Researcher: How does a small protein hold a surface where exposed hydrophobic side chains lie among glutamates? The site is on a catechol 2,3-dioxygenase-like lactoylglutathione lyase family enzyme from Chloroflexota.

The target is: MAPDGNGKKQQFNVYLPPDLIREVKHTAVDRGVSLSVFVEQALRTFCHIQGGASSGEGEKGLIPLPIVYVSDLERSLQFYQALGCELVQRQRTGHWIELRMGPARLALHSMETLPEYTDKQRVDLSFESQEPLEIVQERLLAAGIPLERFVTDEAYGYSLGVRDPDGLYIQINYHEPDLYA

The starting minibinder is: MKVIVRKDGKVLREDENAEVLLKTKRSIQIQMRADGKKFFLFIRSDGSATLFELDERNKPLEIYPDVEVELIN

Here is the predicted structure of the unmutated complex.
């Protein structure tokens, strides 16, 4: 009795809204992949399953992976999960956690002694909100997260500020579409 | 601006000099001080409101959901 379907694709039937079907087909064409490859990649991403889909483009690209150094992985994991990050994986060494927020990745790396940090670094960690910031702000307060800076109206839209458990400043933005046309 | 916050008809907090931090079509956000304490008042467009007691670094110390708000200008 041979394993059935090993490396072999099978038909998978679902009923979806027609406008979503149209968008999925359009997106696959824009990305230069077959419908099957696109759907497989989307499902693996949503289910947090690494690899499997064949695409030459993924092998040749670099994907940004910012590393945040932290003193306590579990405390920091809870903080970043409250911001909306999802746990992807942990390394068996116990010093590394990978998170994601949509297509973006972020890593937490534990250290007993953290590098010196000031708010005048050349690179900031920031997040883009998909919802109005007053809703985000209320949720963060309800989760017990201190606000460094309450929601303000900026030239680029709205923003708020928090600090992670080790004092890293984080800005959360909601961009007005007309300002980035 | 004067803000009175009530819970079940009883005055919970009030501030004669409350500051509006942000007003949008979805919410009004107000900073208050009362009894030597700092508060953040969040009023939704349907009139519902939540009052957060904060420390000086804006850490939530106490949360009072479903409060009634009177704004007097």
């Amino acid at each position: 009795m041979a394993p059935d379907g090993n490396g072999k694709k099978q038909q998978f039937n679902v009923y979806l809204p027609p406008d979503l079907i149209r968008e999925v087909k359009h997106t696959a064409v824009d990305r230069g992949v077959s419908l099957s490859v696109f759907v497989e990649q989307a499902l693996r991403t949503f289910c947090h399953i690494q690899g499997g889909a064949s695409s030459g483009e993924g092998e040749k690209g670099l994907i940004p992976l910012p590393i945040v150094y932290v003193s306590d992985l579990e405390r920091s994991l809870q903080f970043y999960q409250a911001l909306g990050c999802e746990l992807v994986q942990r390394q068996r060494t116990g010093h590394w956690i990978e998170l994601r927020m949509g297509p973006a990745r972020l890593a937490l790396h534990s250290m007993e002694t953290l590098p010196e940090y000031t708010d005048k670094q050349r690179v900031d960690l920031s997040f883009e909100s998909q919802e109005p910031l007053e809703i985000v702000q209320e949720r963060l307060l309800a989760a017990g997260i201190p606000l460094e800076r309450f929601v303000t109206d900026e030239a680029y839209g709205y923003s708020l500020g928090v600090r992670d458990p080790d004092g890293l400043y984080i800005q959360i933005n909601y961009h007005e579409p007309d300002l980035y046309a | 601006m004067k803000v009175i916050v009530r819970k079940d008809g009883k005055v919970l907090r009030e501030d004669e000099n409350a500051e509006v931090l942000l007003k949008t079509k979805r919410s009004i956000q107000i900073q208050m001080r009362a009894d030597g304490k700092k508060f953040f008042l969040f009023i939704r467009s349907d009139g519902s409101a939540t009052l957060f007691e904060l420390d000086e670094r804006n850490k939530p110390l106490e949360i009072y959901p479903d409060v009634e708000v009177e704004l007097i200008n």

Modeller: All structures and outcomes here are predictions, with no binding measurements behind them. The binder lays its sheet against a target helix bearing E134, Q137, E138 and L141, and against the following loop, which includes L147 and F150.

Researcher: Take the first step: R to K at position 13, in strand 2, and R to N at position 57, in a loop.

Modeller: The rank is about the same, so the start remains the working design. Neither residue at 13 holds a target contact, and both at 57 only graze the target's P146 and L147. A new salt bridge from binder K25 to target E176 brings no evident gain.

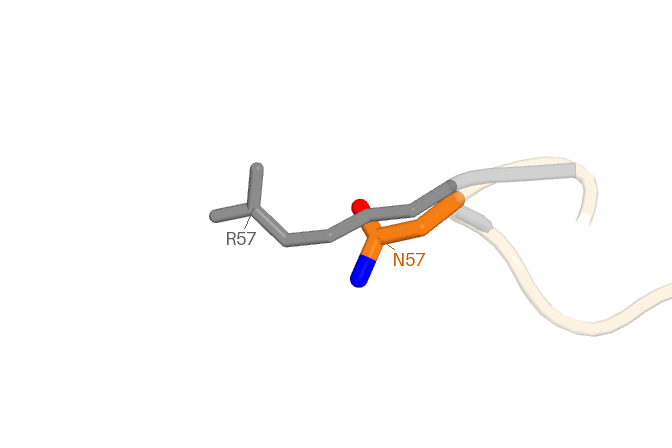
R to N at position 57, with the old side chain gray and the new one orange; target residues, blue in these close-ups, are too distant to appear. Each close-up shows one of several predicted models, with close polar atoms joined by dashes; the discussion ignores those that don't recur across predictions.

Researcher: What about L to T at position 21, in strand 3, with N to M at loop position 58?

Modeller: That ranks lower. L21 rested on the target's F150, while N58 touched F150 and hydrogen-bonded to the backbone of L147. The variant cannot be placed reliably, and either edit could be responsible.

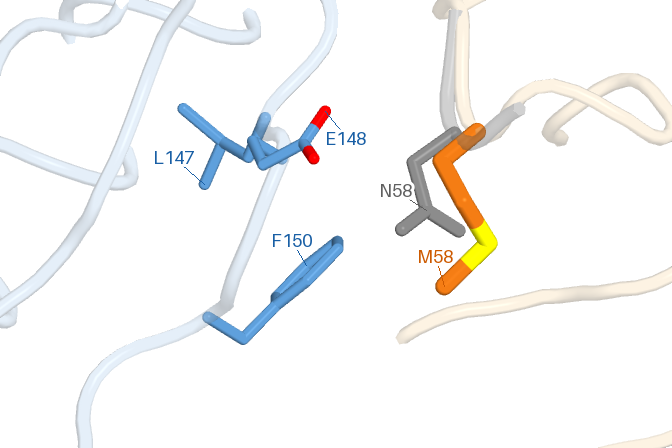
N to M at position 58, with target L147, E148 and F150.

Researcher: And P to Y at position 60, in the same loop?

Modeller: It ranks far lower. P60 sat against the target's L141 and G144, and with tyrosine no dependable arrangement emerges. Proline is compact and restrains the backbone, so a large aromatic may both crowd the site and loosen the loop.

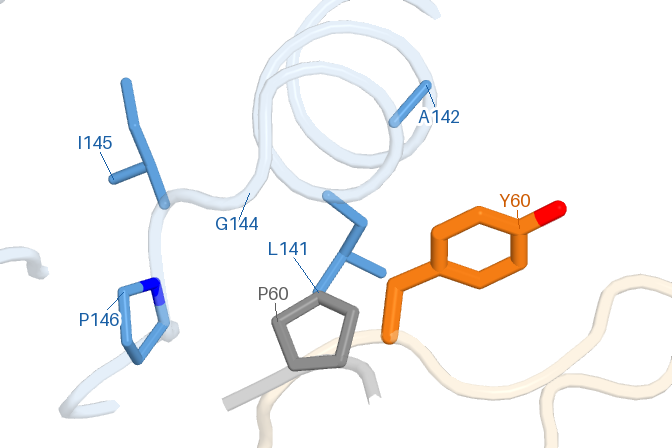
P to Y at position 60, with target L141, A142, G144, I145 and P146.

Researcher: Suppose R to Y at loop position 26 joins F to H at position 40, in strand 5.

Modeller: The rank hardly moves, and neither edit stays. Y26 keeps contact with the target's P132 and lies against E134 instead of forming a salt bridge. H40 retains F150 but loses L141. That salt bridge seems dispensable, although opposing effects could be cancelling.

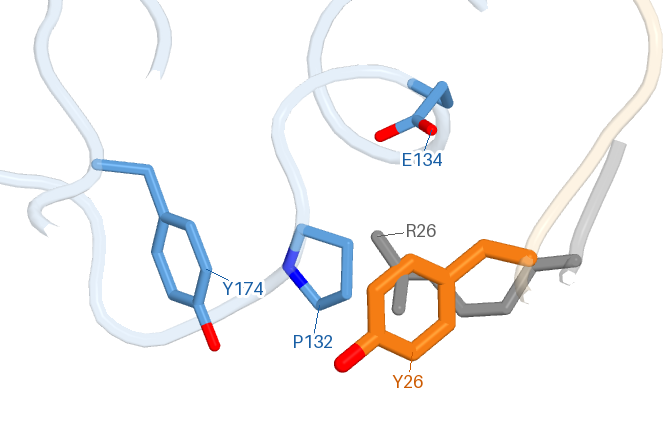
R to Y at position 26, with target P132, E134 and Y174.

Researcher: How about R to V at position 26 and F to I at position 40?

Modeller: This pair ranks higher and enters the working design. V26 nestles against the target's P132 and E134 without a salt bridge, and I40 touches only F150. Meanwhile binder F42 gains Q137 and L141, and binder L22 reaches Y158. Smaller branched side chains may let their neighbours settle closer, but the credit belongs to the pair.

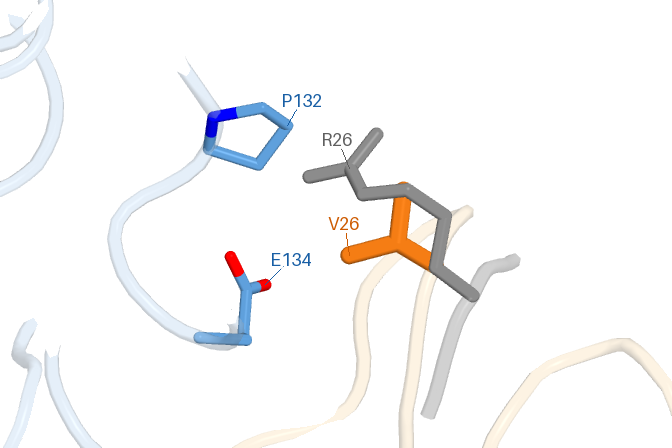
R to V at position 26, with target P132 and E134.

Researcher: What does P to K at position 65, in strand 7, do?

Modeller: It ranks higher too, and is kept. Neither residue has a lasting target contact, and binder L22 and N58 actually lose packing against Y158 and L147, so contacts don't explain the gain. Perhaps the strand benefits from the backbone NH that proline lacks.

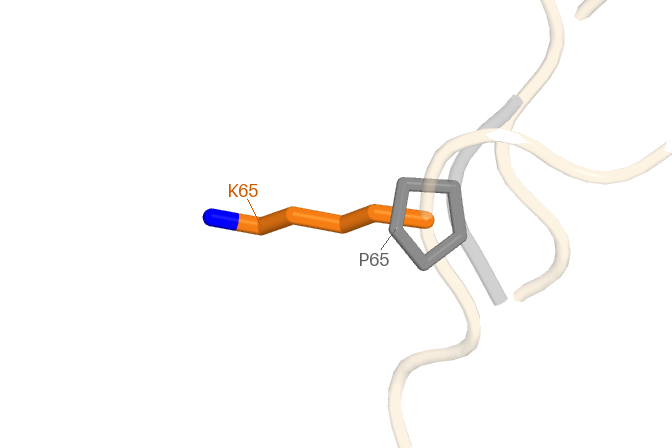
P to K at position 65, with no target residue near enough to show.

Researcher: Next, N to W at position 58 with K to L at position 59.

Modeller: Together they rank far lower. N58 bonded to the target's L147 backbone and K59 lay along P146, but the variant's placement is uncertain. Extra hydrophobic bulk may not fit this loop, though the two edits can't be separated.

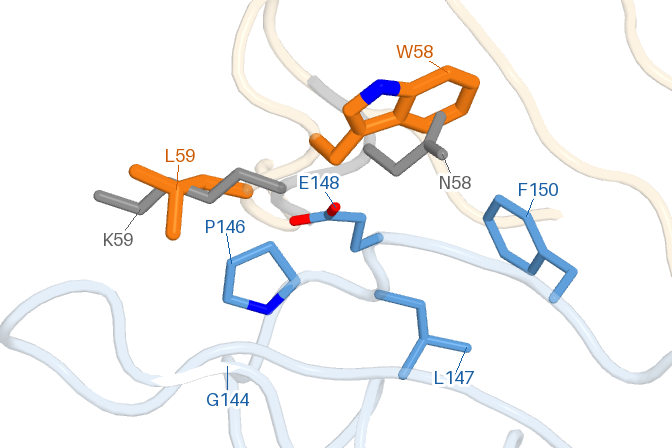
N to W at position 58 and K to L at position 59, with target G144, P146, L147, E148 and F150.

Researcher: And Q to S at position 29, in strand 4?

Modeller: Serine ranks higher and joins the working design. The hydrogen bond from Q29 to the target's Q137 disappears, and S29 makes no steady contact. However, binder L21 now meets F150 and L22 regains Y158. The shorter side chain plausibly makes room for that packing.

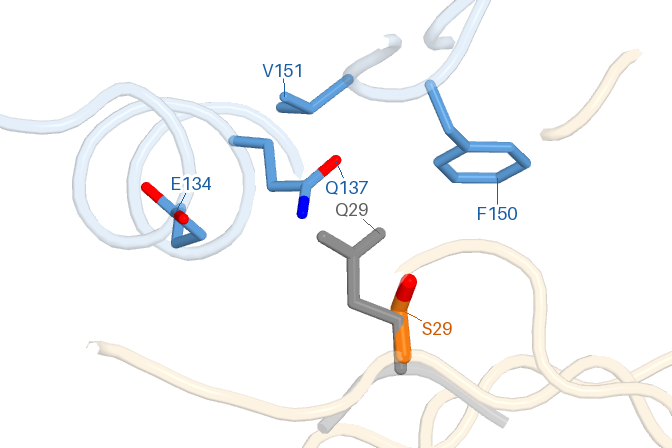
Q to S at position 29, with target E134, Q137, F150 and V151.

Researcher: What happens with F to H at position 42, in strand 5?

Modeller: The design ranks far lower. F42 covered the target's Q137, E138 and L141. H42 lies against E134 and E138, hydrogen-bonding to the latter, while binder V26 loses its contacts. The new bond apparently cannot replace a nonpolar ring over the helix.

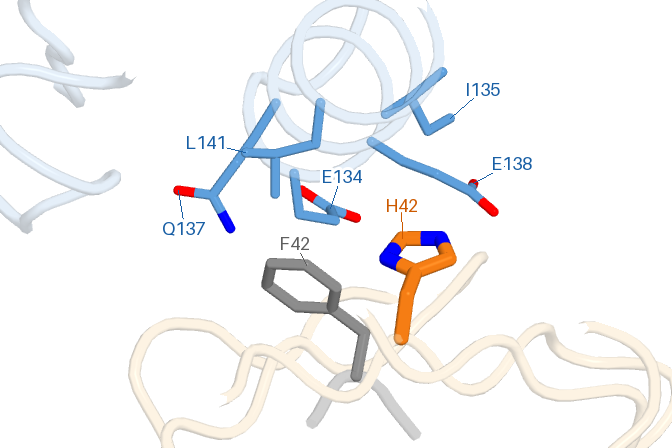
F to H at position 42, with target E134, I135, Q137, E138 and L141.

Researcher: Consider L to E at position 54, in strand 6.

Modeller: That ranks far lower as well. L54 only brushed the target's L141 and F150, yet with glutamate no trustworthy complex is predicted. A charge beside those hydrophobic residues would probably be costly to shield from water.

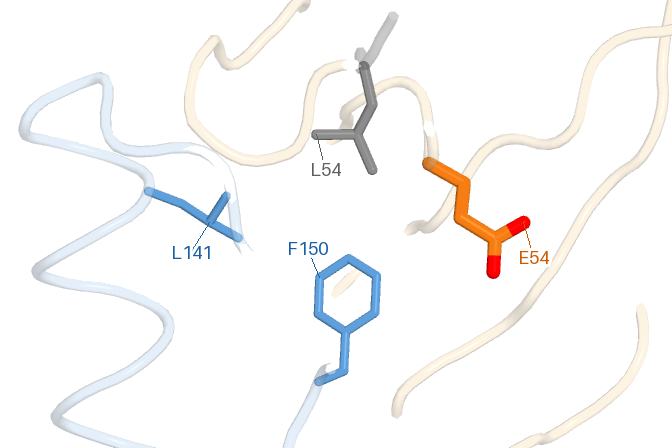
L to E at position 54, overlaid on the earlier design's pose, with target L141 and F150.

Researcher: What about N to V at position 58, alone?

Modeller: Far lower in rank. N58 supplied hydrogen bonds to the target's L147 backbone and contact with F150, whereas the valine variant has no well-defined placement. Valine lacks the side-chain amide, and its branching may disfavor the loop's shape. This step shows that position 58 matters by itself.

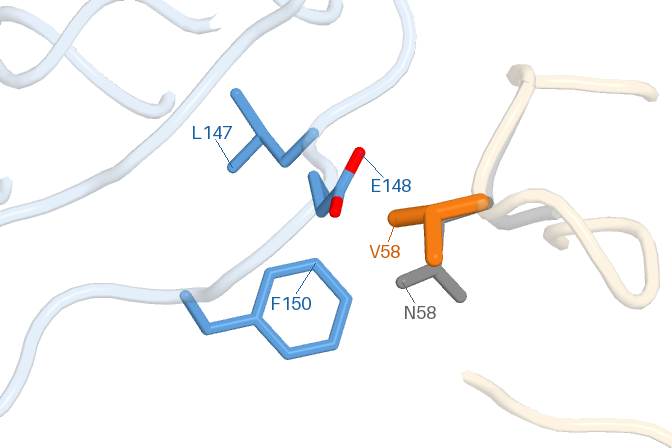
N to V at position 58, with target L147, E148 and F150.

Researcher: And L to F at position 22, in strand 3?

Modeller: Phenylalanine ranks lower. It keeps leucine's contacts with the target's V151 and Y158 and adds E134, but binder T24 loses Y158. The ring may displace its neighbour, and new hydrogen bonds from binder S29 and T50 don't compensate.

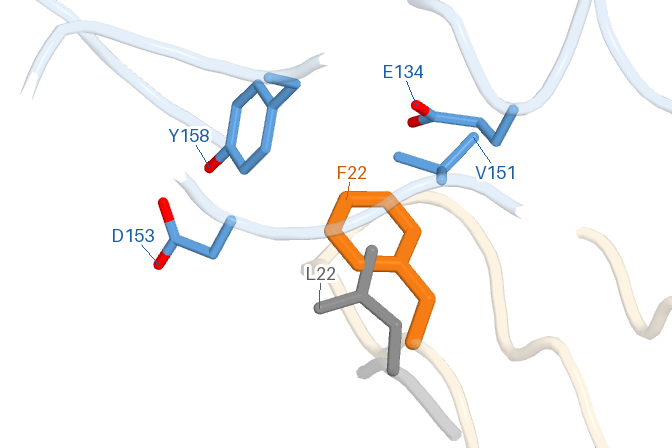
L to F at position 22, with target E134, V151, D153 and Y158.

Researcher: Suppose the starting residues return: V to R at position 26 and I to F at position 40.

Modeller: The reversal ranks lower. R26 forms salt bridges with the target's E134 and E176, and F40 regains L141, but binder F42 loses Q137 and L141. This supports the idea that the smaller pair helps seat F42.

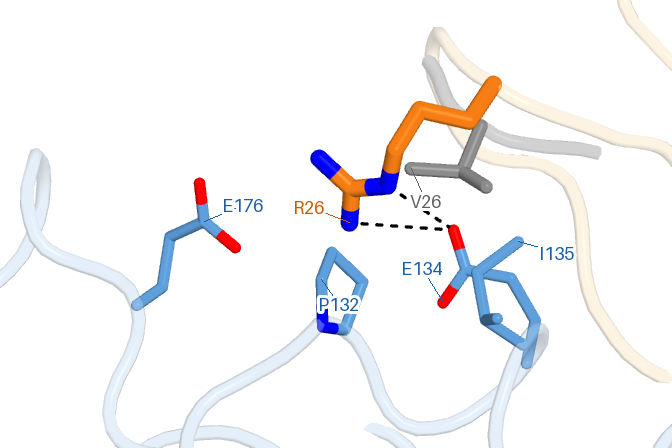
V to R at position 26, with target P132, E134, I135 and E176.

Researcher: How does F to Y at position 52, in strand 6, fare?

Modeller: It ranks about level, so F52 stays. Tyrosine keeps the target's L141 but loses A142, as does binder I63. The hydroxyl seems tolerated without adding anything.

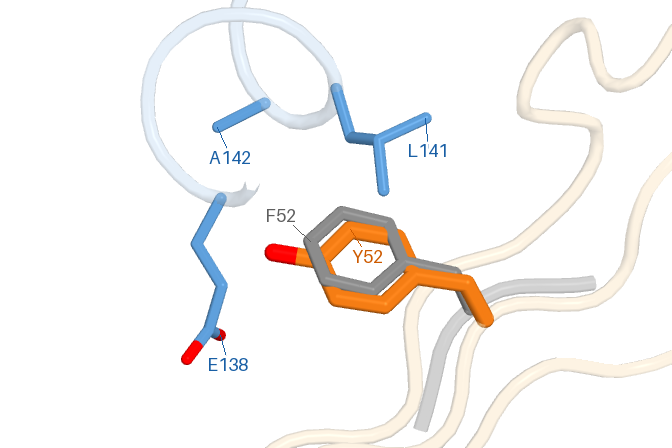
F to Y at position 52, with target E138, L141 and A142.

Researcher: Now V to N at position 26 with F to Y at position 42.

Modeller: This combination ranks far lower. N26 loses the target's P132 and scarcely reaches E134. Y42 trades Q137 and L141 for E134, much as histidine did. That suggests a polar ring suits position 42 poorly, though N26 may share the blame.

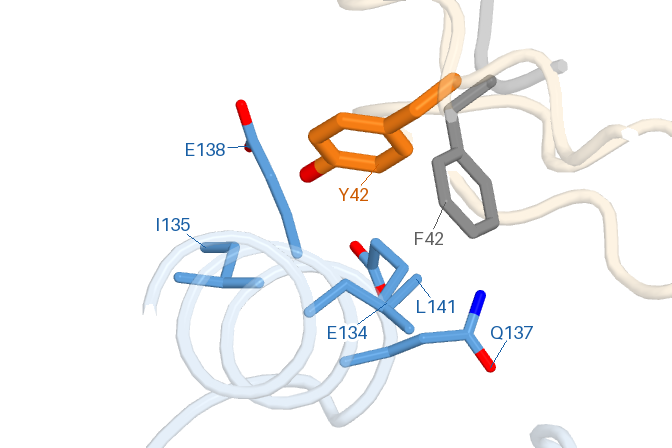
F to Y at position 42, with target E134, I135, Q137, E138 and L141.

Researcher: And I to L at position 40 with N to H at position 58?

Modeller: It ranks far lower. L40 still meets the target's F150, and H58 preserves the hydrogen bonds to L147, so local contacts don't explain the drop. Farther away, binder V26 loses P132 and E134, and F42 loses Q137, hinting at a shift that either edit could cause.

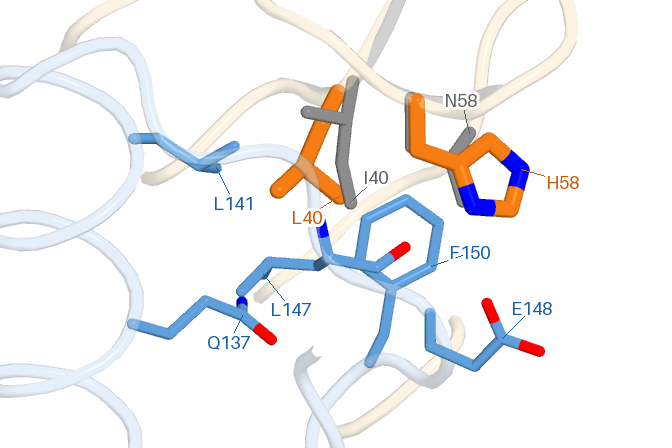
I to L at position 40 and N to H at position 58, with target Q137, L141, L147, E148 and F150.

Researcher: Which design is best overall?

Modeller: The one combining R to V at position 26, F to I at position 40, P to K at position 65 and Q to S at position 29. It ranks far higher than the start, with a confidently predicted interface.

Its sequence is: MKVIVRKDGKVLREDENAEVLLKTKVSISIQMRADGKKFILFIRSDGSATLFELDERNKPLEIYKDVEVELIN

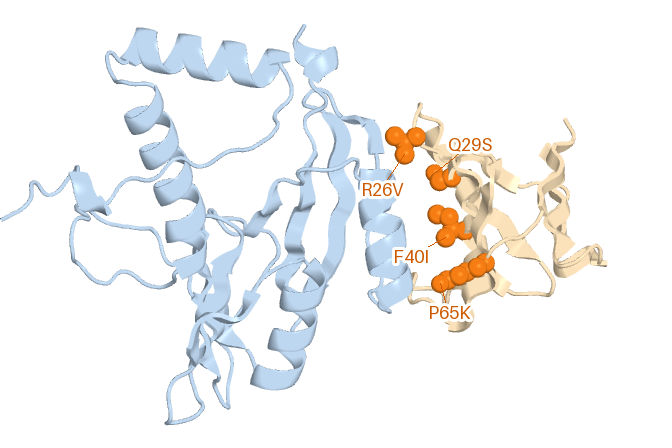
The final complex, with the target pale blue, the binder pale orange and side chains that differ from the start as orange spheres.

Researcher: So what does this target want from a binder?

Modeller: The predictions favor well-fitted nonpolar packing: binder F42 and an aromatic at 52 over the target's helix around L141, L21 and I40 against F150, and L22 against V151 and Y158. Compact V26 works in partnership with I40, alongside a small residue at 29, and lysine is preferred to proline at 65. In the binder's loop, they favor N58 bonding to the L147 backbone and P60 beside G144. Binder T24 and R44 provide polar partners for E134 and E138.

They disfavor a polar ring at 42, a negative charge at 54, added bulk at 22 or 60, and the replacements tried for N58. Extra hydrogen bonds or salt bridges are not expected to repay disturbed packing.